Client: My target is a peptidase M48 domain-containing protein from Candidatus Methanodesulfokores washburnensis: MIRPGKVFLSILQEEFTEELLKGLAHEFHHAGALYWLNRNQKLKALKSSDEHARMLAEIFTYFVTEGLANWYFSLSRLKLLPDVENRMERIKRLEEEMPQLIKTTEQLLEWICEHHEPIEDIRALFNSLSMDTSGYGIPAGHFLSGRMVGIMDNSNVSREEIIELVKHPFNFFDLYNKVAPENIKLNAALLEKIRSKIEEWTE

The starting binder is an antibody Fv, numbered sequentially along each chain: VH: QVQLVQSGAEVKKPGASVKVSCKASGYNFLPYYIHWVRQAPGQGLEWMGWILPYLNSTNFAQIFQGRVTLTRDTSISTAYMDLNRLKSDDTAVYYCARLDPKEDGGGYIGMSVWGAGTTVTVSS VL: DIQMTQSPSSLSASVGDRVTITCQASQDISNYLNWYQQQPGKAPKLLIYDATSLHTGVPSRFSGSGSGTDFTFTISSLQPEDIGTYYCQQRYSLITFGGGTKLEIK

In silico complex, binder last:
Amino acid sequence: MIRPGKVFLSILQEEFTEELLKGLAHEFHHAGALYWLNRNQKLKALKSSDEHARMLAEIFTYFVTEGLANWYFSLSRLKLLPDVENRMERIKRLEEEMPQLIKTTEQLLEWICEHHEPIEDIRALFNSLSMDTSGYGIPAGHFLSGRMVGIMDNSNVSREEIIELVKHPFNFFDLYNKVAPENIKLNAALLEKIRSKIEEWTE
Amino acid sequence: QVQLVQSGAEVKKPGASVKVSCKASGYNFLPYYIHWVRQAPGQGLEWMGWILPYLNSTNFAQIFQGRVTLTRDTSISTAYMDLNRLKSDDTAVYYCARLDPKEDGGGYIGMSVWGAGTTVTVSS
Amino acid sequence: DIQMTQSPSSLSASVGDRVTITCQASQDISNYLNWYQQQPGKAPKLLIYDATSLHTGVPSRFSGSGSGTDFTFTISSLQPEDIGTYYCQQRYSLITFGGGTKLEIK
């Protein structure tokens, strides 16, 4: 996760454009979302618990912050990023991989909550979503989380409910599942186990 | 212990193909990138590409595009590198290596675990 | 692709000498630069990651510095076992190795 102040300073050397201003708005959104998330008591409790609980907190923080930012301030289509044609091809491939990205998310959550896999393996899998391996500045998790928010926003879920995820981050996947197409829903039994595990860690 | 065990030496004729295996042991194969790097006799290291076993995701150096295929069999924790239309200048030692993430989060260290290498000789 | 220019291509030094190897990237790669050692007949070994960080188990006589486009690798006091070829490697966009520096002991 990039801290807003660092990115802000590096952007100032570029020419001012509408695309640059949208990039700045995207980074300022991160700061605003983190303000609410850093004050969330359950997230604080998870972060002060064991390493798996901290990882769970990081994952929910990631999906909320990047999901909102990448849907409402979609940098993937801006000229600020290099090579528009390759970025659009990357996005097309990620659309096709959406069911696999859902399975990866489920596997990550299962390793944390059910199997208690070593933290290094969990970190490695999460890095495959959260880090750019393409060279085009589009981590698969940025696409996935943004697409999930987009599915919610294009449905009967209100924008207020979506934005309130910064205050209620653990509702992210449940809210998504209410409106997601069947082939890209997360496993409902898994989401219930996650809620139980959060209760256990935060008591 | 974390290990990558590669298949044995291969001798091939120009125009043939070769498939080198890289069996992982001592760790969870799925979430770690496997890189392929080759080294011609007396030459430097040349990156070929990577595969992420869990997603079956790959990427390649541009000079190998169209000639290299990276695959894996998750049931036996094994990655494969196929190079086709072999030429004499494909004679090299072929390494697999695991990319290690940082323990404290948010990034990668580097290729910390390497196989011993597989010598592929292409001659008429 | 990002090109990595490594200098010198070879050098010869005595035990106890300070050895310096440089690496220049064709574009700004921040600190995404690693150093590897390859001894004859062996696979490469990671020494330094993120330009300056010593990998676990690597002796403190090895160090790295730099950011952006210009990077330096230093052996403060050369030992006999340091013979081999040293490679820089960028990981900012895909992977590119430098051409290598062959280090010999006089």
């Amino acid at each position: 996760m990039i801290r807003p102040g660092k990115v802000f300073l590096s952007i100032l050397q570029e020419e001012f454009t509408e695309e640059l201003l949208k990039g700045l708005a995207h980074e300022f959104h991160h700061a605003g979302a983190l303000y609410w998330l850093n004050r969330n008591q359950k997230l604080k409790a998870l972060k002060s618990s064991d390493e798996h609980a901290r990882m769970l907190a990081e994952i929910f923080t990631y999906f909320v912050t990047e999901g909102l930012a990448n849907w409402y301030f979609s940098l993937s289509r801006l000229k600020l990023l290099p090579d528009v044609e390759n970025r659009m091809e990357r996005i097309k491939r990620l659309e096709e991989e959406m069911p696999q990205l859902i399975k990866t998310t489920e596997q990550l959550l299962e390793w944390i909550c059910e199997h208690h896999e070593p933290i290094e393996d969990i970190r490695a899998l999460f890095n495959s979503l959260s880090m750019d391996t393409s060279g085009y500045g589009i981590p698969a998790g940025h696409f996935l989380s943004g697409r999930m928010v987009g599915i919610m926003d294009n449905s009967n879920v209100s924008r207020e409910e979506i934005i309130e995820l910064v205050k209620h981050p653990f509702n992210f996947f449940d809210l998504y599942n209410k409106v997601a197409p069947e082939n890209i829903k997360l496993n409902a039994a898994l989401l219930e186990k996650i809620r139980s595990k959060i209760e256990e860690w935060t008591e | 212990q974390v290990q990558l065990v590669q298949s044995g030496a291969e001798v091939k004729k120009p125009g043939a193909s070769v498939k080198v295996s890289c069996k992982a042991s001592g760790y969870n194969f799925l979430p770690y990138y496997i890189h392929w790097v080759r080294q011609a006799p007396g030459q430097g290291l040349e990156w070929m590409g990577w595969i992420l076993p869990y997603l079956n995701s790959t990427n390649f150096a541009q000079i190998f595009q169209g000639r290299v295929t990276l695959t894996r069999d998750t049931s036996i924790s094994t990655a494969y590198m196929d190079l086709n239309r072999l030429k004499s200048d494909d004679t090299a030692v072929y390494y697999c290596a695991r990319l290690d993430p940082k323990e404290d989060g948010g990034g990668y260290i580097g290729m910390s675990v390497w196989g011993a290498g597989t010598t592929v000789t292409v001659s008429s | 692709d990002i090109q990595m220019t490594q200098s010198p291509s070879s050098l010869s030094a005595s035990v106890g000498d300070r050895v310096t190897i440089t690496c220049q990237a064709s574009q700004d790669i921040s600190n995404y630069l690693n150093w590897y050692q390859q001894q004859p007949g062996k696979a490469p070994k990671l020494l330094i990651y993120d330009a300056t960080s010593l990998h676990t188990g690597v002796p403190s006589r090895f160090s790295g510095s730099g950011s952006g486009t210009d990077f330096t690798f230093t052996i403060s006091s050369l030992q006999p076992e340091d013979i081999g070829t040293y490679y820089c490697q960028q990981r900012y966009s895909l992977i590119t190795f430098g051409g290598g520096t062959k280090l010999e002991i006089k």

Where do they meet?

Consultant: At a largely helical site on the target, including Q100 to W111 and E120 to S128, along with loop residues E117 and M131 to G135. All structures and binding changes here are computed, and none is confirmed by measurement. Each step is compared with the parent sequence, the best design so far.

Client: Heavy-chain Y32, in CDR-H1, hydrogen-bonds to the target's D121 and E120 backbone and rests against D121 and A124. True or false: Y32I would cost binding.

Consultant: True, a large loss is predicted, and no reliable pose emerges. Isoleucine has neither the ring nor the hydroxyl that probably anchors this spot.

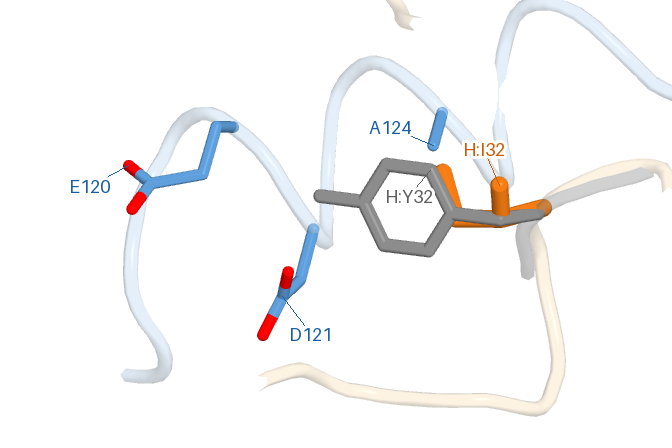
Heavy-chain Y32I laid onto the parent's pose, with the old side chain gray, the new one orange and target E120, D121 and A124 blue. These views use one predicted model apiece and draw its polar contacts as dashes; a bond that most other predictions lack is treated as absent in the text.

Client: Heavy-chain G105, in CDR-H3, only grazes the target's R123. Can you tell me whether G105Q improves affinity?

Consultant: Yes, predicted affinity improves, and this becomes the parent sequence. The Q105 backbone hydrogen-bonds to R123, and heavy-chain N59 gains a bond to the target's T133 backbone. Replacing flexible glycine may steady the loop.

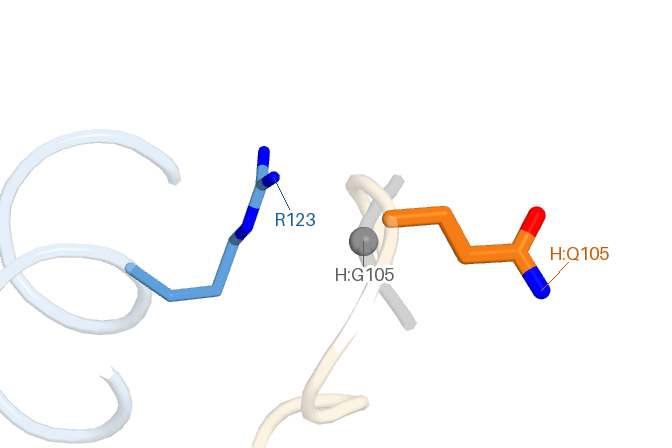
Heavy-chain G105Q with target R123.

Client: Heavy-chain Y32 now also bonds to the target's D121 backbone. Estimate whether Y32R improves, impairs or maintains binding.

Consultant: It likely impairs it. Arginine forms a salt bridge with D121, but that apparently cannot make up for tyrosine's packing and bonds to the backbone.

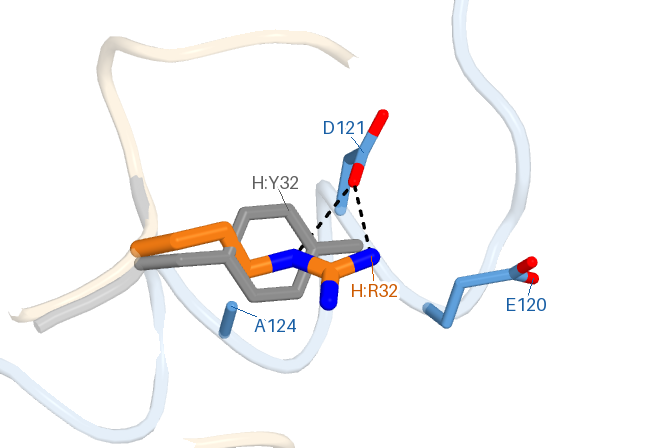
Heavy-chain Y32R with target E120, D121 and A124.

Client: Light-chain S93, in CDR-L3, just brushes the target's G135. Does S93A leave binding intact?

Consultant: Yes, predicted binding is essentially untouched. Alanine brushes G135 too, though heavy-chain N59 loses its bond to the target's T133. The hydroxyl seems to matter little here, and the parent sequence stays.

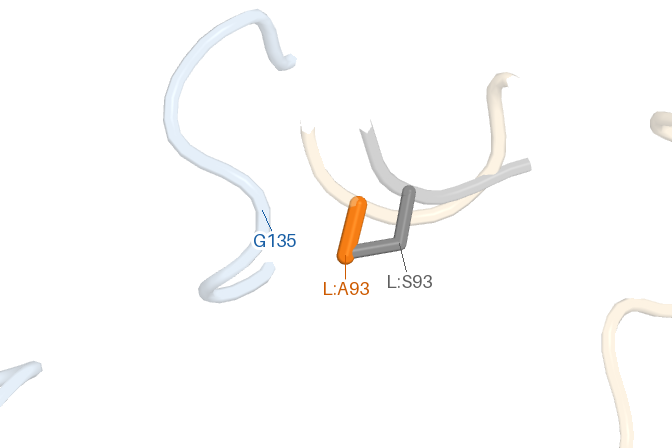
Light-chain S93A with target G135.

Client: Heavy-chain P101, in CDR-H3, lies against the target's R123 and A124. True or false: P101H would weaken binding.

Consultant: True, it is predicted to weaken. Histidine keeps those contacts and bonds to the target's E120 backbone, but heavy-chain Y32 and N59 lose bonds to the backbone of target D121 and T133. The larger ring may displace its neighbours.

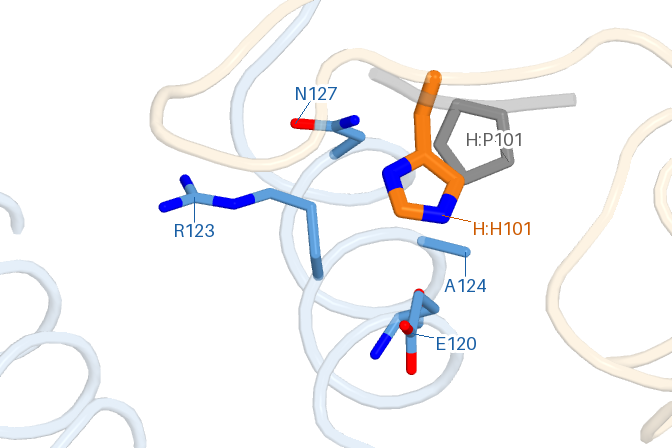
Heavy-chain P101H with target E120, R123, A124 and N127.

Client: The backbone of heavy-chain G107, in CDR-H3, hydrogen-bonds to the target's N127. Would G107L improve affinity?

Consultant: No, predicted affinity drops sharply, and the model finds no dependable docking. This turn may need glycine's small size or its backbone freedom.

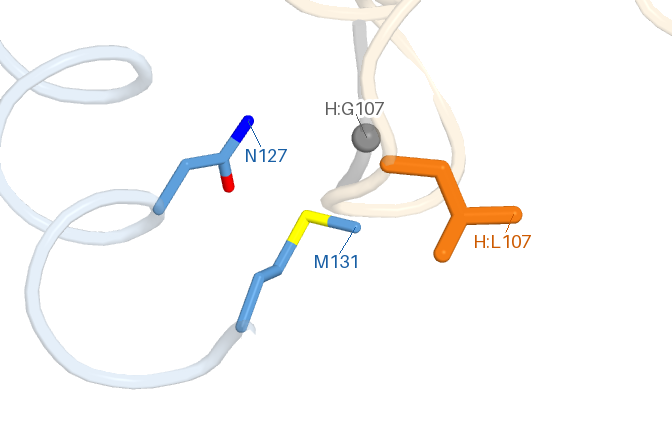
Heavy-chain G107L with target N127 and M131.

Client: Back at heavy-chain Y32, which holds the target's E120, D121 and A124, what is your estimate for Y32S?

Consultant: It likely impairs binding severely, leaving the pose uncertain. Serine has a hydroxyl, but presumably lacks the reach and packing surface of tyrosine.

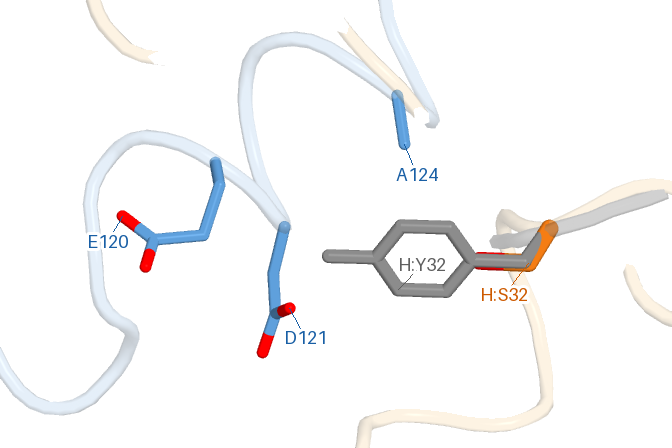
Heavy-chain Y32S laid onto the parent's pose, with target E120, D121 and A124.

Client: Heavy-chain N28, in CDR-H1, hydrogen-bonds to the target's E117. Does N28E leave binding intact?

Consultant: No, it is predicted to impair it badly, and no trustworthy pose results. Glutamate gives up a hydrogen-bond donor and is probably repelled by the acidic E117.

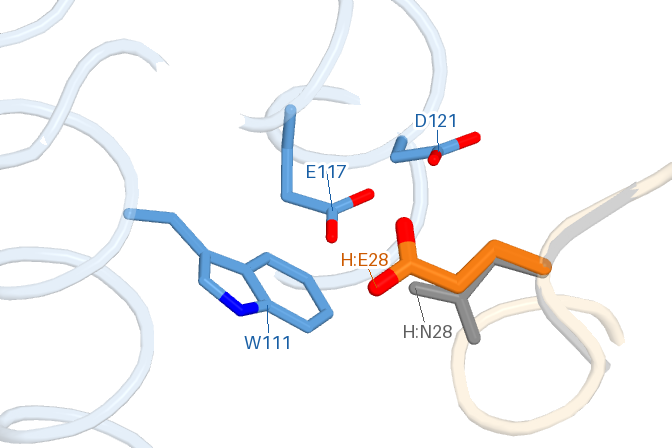
Heavy-chain N28E laid onto the parent's pose, with target W111, E117 and D121.

Client: Take heavy-chain P101 again, against the target's R123 and A124. True or false: P101M would cost binding.

Consultant: True, the computed loss is large. Methionine touches the target's A124 and N127 but leaves R123. Heavy-chain Y32 and N59 lose the same bonds as with histidine, and heavy-chain W50 comes off the target's T133. Bulk again seems to unsettle the interface.

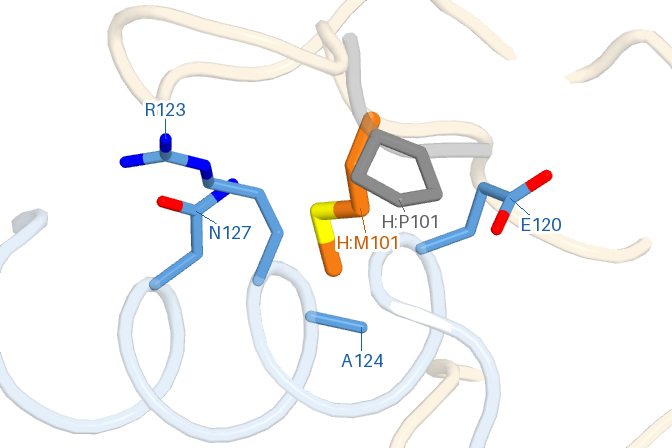
Heavy-chain P101M with target E120, R123, A124 and N127.

Client: Heavy-chain E103, in CDR-H3, sits close to the target's E120, which shares its charge. Tell me whether E103P improves affinity.

Consultant: Yes, modelled affinity rises, so it joins the parent sequence. Proline makes no lasting target contact, and heavy-chain L55 leaves the target's Q100. Relief of repulsion is the likely reason, perhaps helped by a stiffer loop.

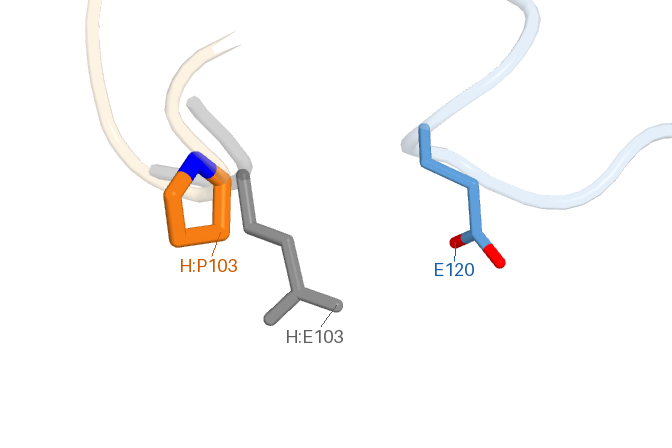
Heavy-chain E103P with target E120.

Client: Estimate the effect of heavy-chain P101S, given the proline's contact with the target's R123 and A124.

Consultant: It likely maintains binding, and the parent keeps proline. Serine hydrogen-bonds to the target's N127, and heavy-chain L55 returns to target Q100. Set beside histidine and methionine, this suggests that compactness matters more than proline itself.

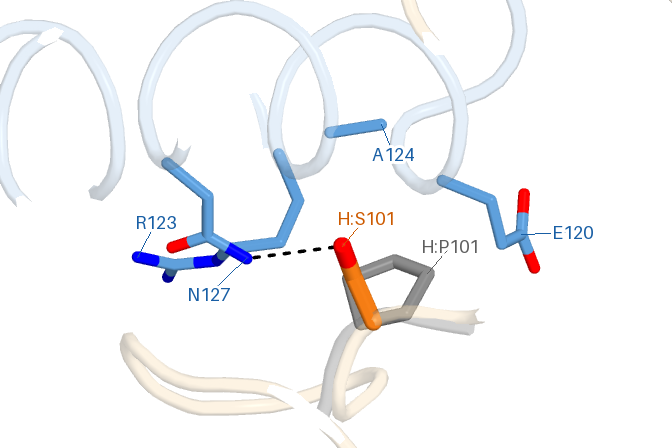
Heavy-chain P101S with target E120, R123, A124 and N127.

Client: Heavy-chain Y33, in CDR-H1, presses against the target's S128 and T133. Does binding survive Y33S intact?

Consultant: No, it is expected to weaken. Serine holds no persistent contact, probably being too short to span the gap the ring fills.

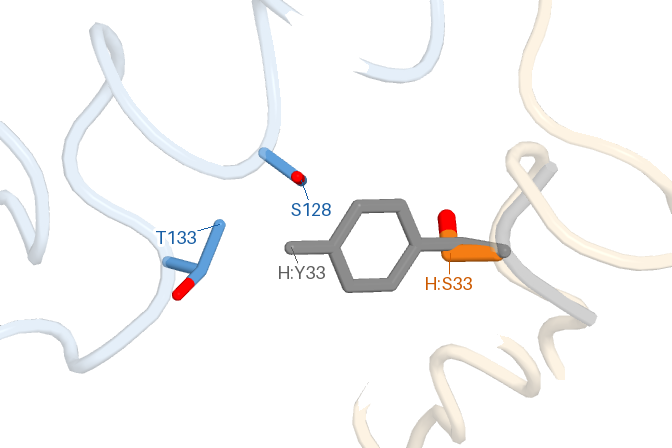
Heavy-chain Y33S with target S128 and T133.

Client: Light-chain R91, in CDR-L3, has no stable contact with the target. True or false: R91L would cost binding.

Consultant: False; it is predicted to gain binding and is carried forward. Leucine makes no steady contact either, but heavy-chain N59 bonds to the target's S134 backbone and light-chain L94 settles against target G135. The effect looks indirect, perhaps through repacking of the antibody's loops.

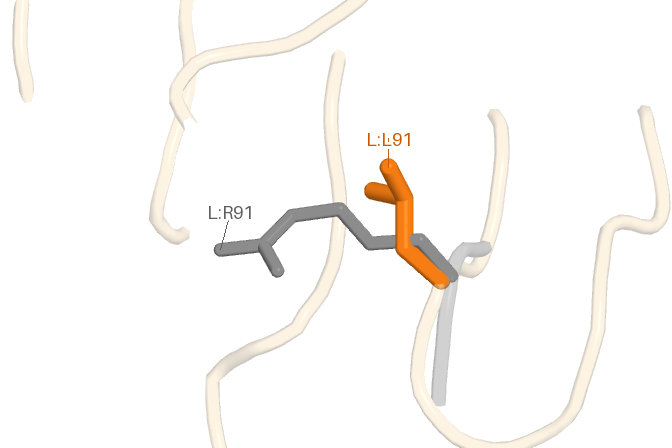
Light-chain R91L, with no target residue near enough to draw.

Client: Heavy-chain Y54, in CDR-H2, leans on the target's T104, Q107 and L125. Does Y54G raise affinity?

Consultant: No, predicted affinity drops. Glycine loses those contacts, and heavy-chain Y33 loses a hydrogen bond to the target's T133. This patch seems to need a side chain covering it.

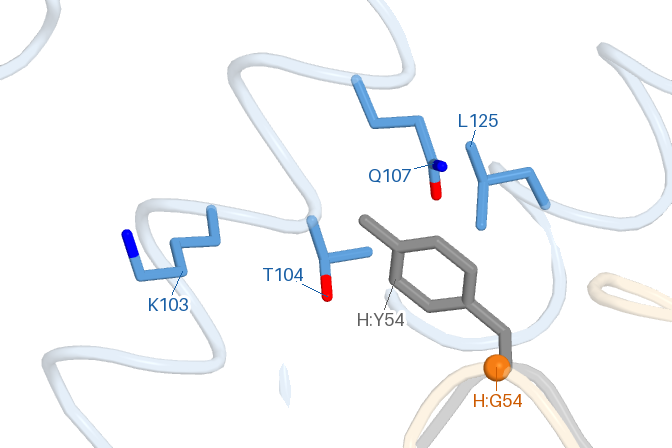
Heavy-chain Y54G with target K103, T104, Q107 and L125.

Client: Heavy-chain P31, in CDR-H1, nestles among the target's W111, D121, A124 and L125. Would you estimate that P31L helps, harms or changes nothing?

Consultant: It likely harms binding greatly. Leucine keeps only W111 and D121, and heavy-chain Y32, Y33 and Y54 each lose a contact. Proline's compact, rigid ring probably both fits the hollow and positions the loop.

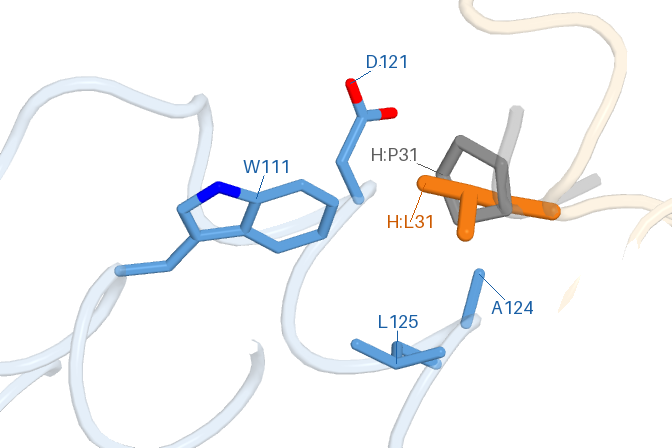
Heavy-chain P31L with target W111, D121, A124 and L125.

Client: Heavy-chain Y108, in CDR-H3, covers the target's N127 and M131. Does Y108I preserve binding?

Consultant: No, the predicted impairment is severe. Isoleucine touches only M131, and heavy-chain N59 loses its bond to the target's S134. A broad ring seems needed to cover N127 as well.

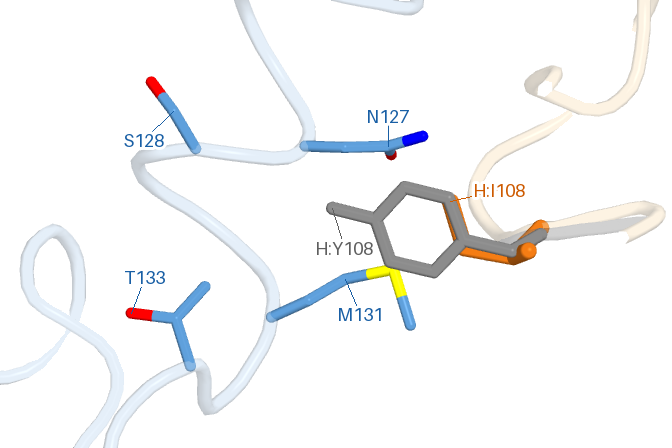
Heavy-chain Y108I with target N127, S128, M131 and T133.

Client: Heavy-chain Y32 still grips the target's E120, D121 and A124. True or false: Y32T would cost binding.

Consultant: True, much of the predicted binding is lost. Threonine scarcely reaches A124, and heavy-chain P101 leaves the target's R123, although heavy-chain N28 now touches target D121. Like isoleucine and serine, threonine appears too short for tyrosine's job.

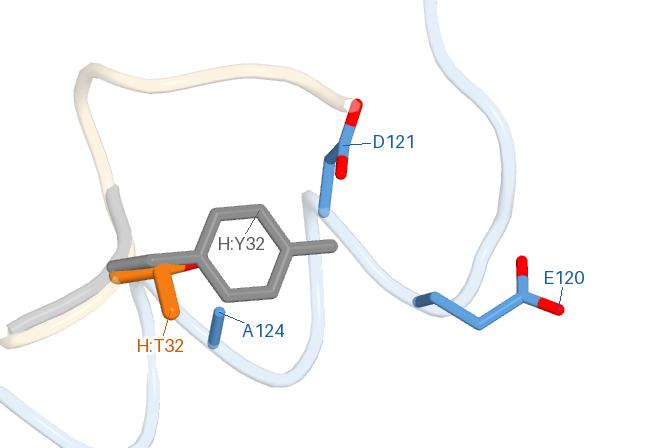
Heavy-chain Y32T with target E120, D121 and A124.

Client: Which design comes out best overall?

Consultant: The one carrying heavy-chain G105Q and E103P with light-chain R91L. It has a confidently modelled interface and is predicted to bind far better than the start: VH: QVQLVQSGAEVKKPGASVKVSCKASGYNFLPYYIHWVRQAPGQGLEWMGWILPYLNSTNFAQIFQGRVTLTRDTSISTAYMDLNRLKSDDTAVYYCARLDPKPDQGGYIGMSVWGAGTTVTVSS VL: DIQMTQSPSSLSASVGDRVTITCQASQDISNYLNWYQQQPGKAPKLLIYDATSLHTGVPSRFSGSGSGTDFTFTISSLQPEDIGTYYCQQLYSLITFGGGTKLEIK

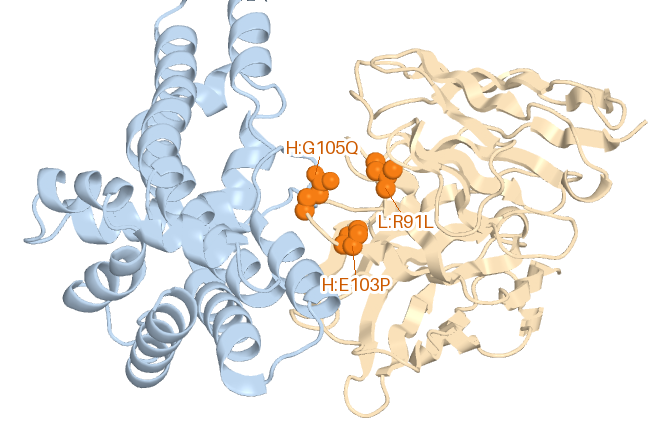
The final complex, with the target pale blue, the binder pale orange and the side chains that differ from the start as orange spheres.

Client: So what does this target want from a binder?

Consultant: The predictions favor a heavy-chain core of proline at 31, against the target's W111 and L125, and tyrosine at 32, packing on and bonding to the target's E120 to A124 stretch. Around it they favor heavy-chain aromatic rings: Y33 on target S128 and T133, Y54 on target T104, Q107 and L125, and Y108 on target N127 and M131.

In CDR-H3, they favor a compact residue at 101, proline at 103, glutamine over glycine at 105, and glycine at 107. Light-chain 91 does better with leucine than arginine, apparently by helping other residues reach the target's T133 to G135 loop.

They disfavor acidic side chains near the target's E117 and E120, added bulk at heavy-chain 31, 101 or 107, and trading the contacting tyrosines for shorter side chains.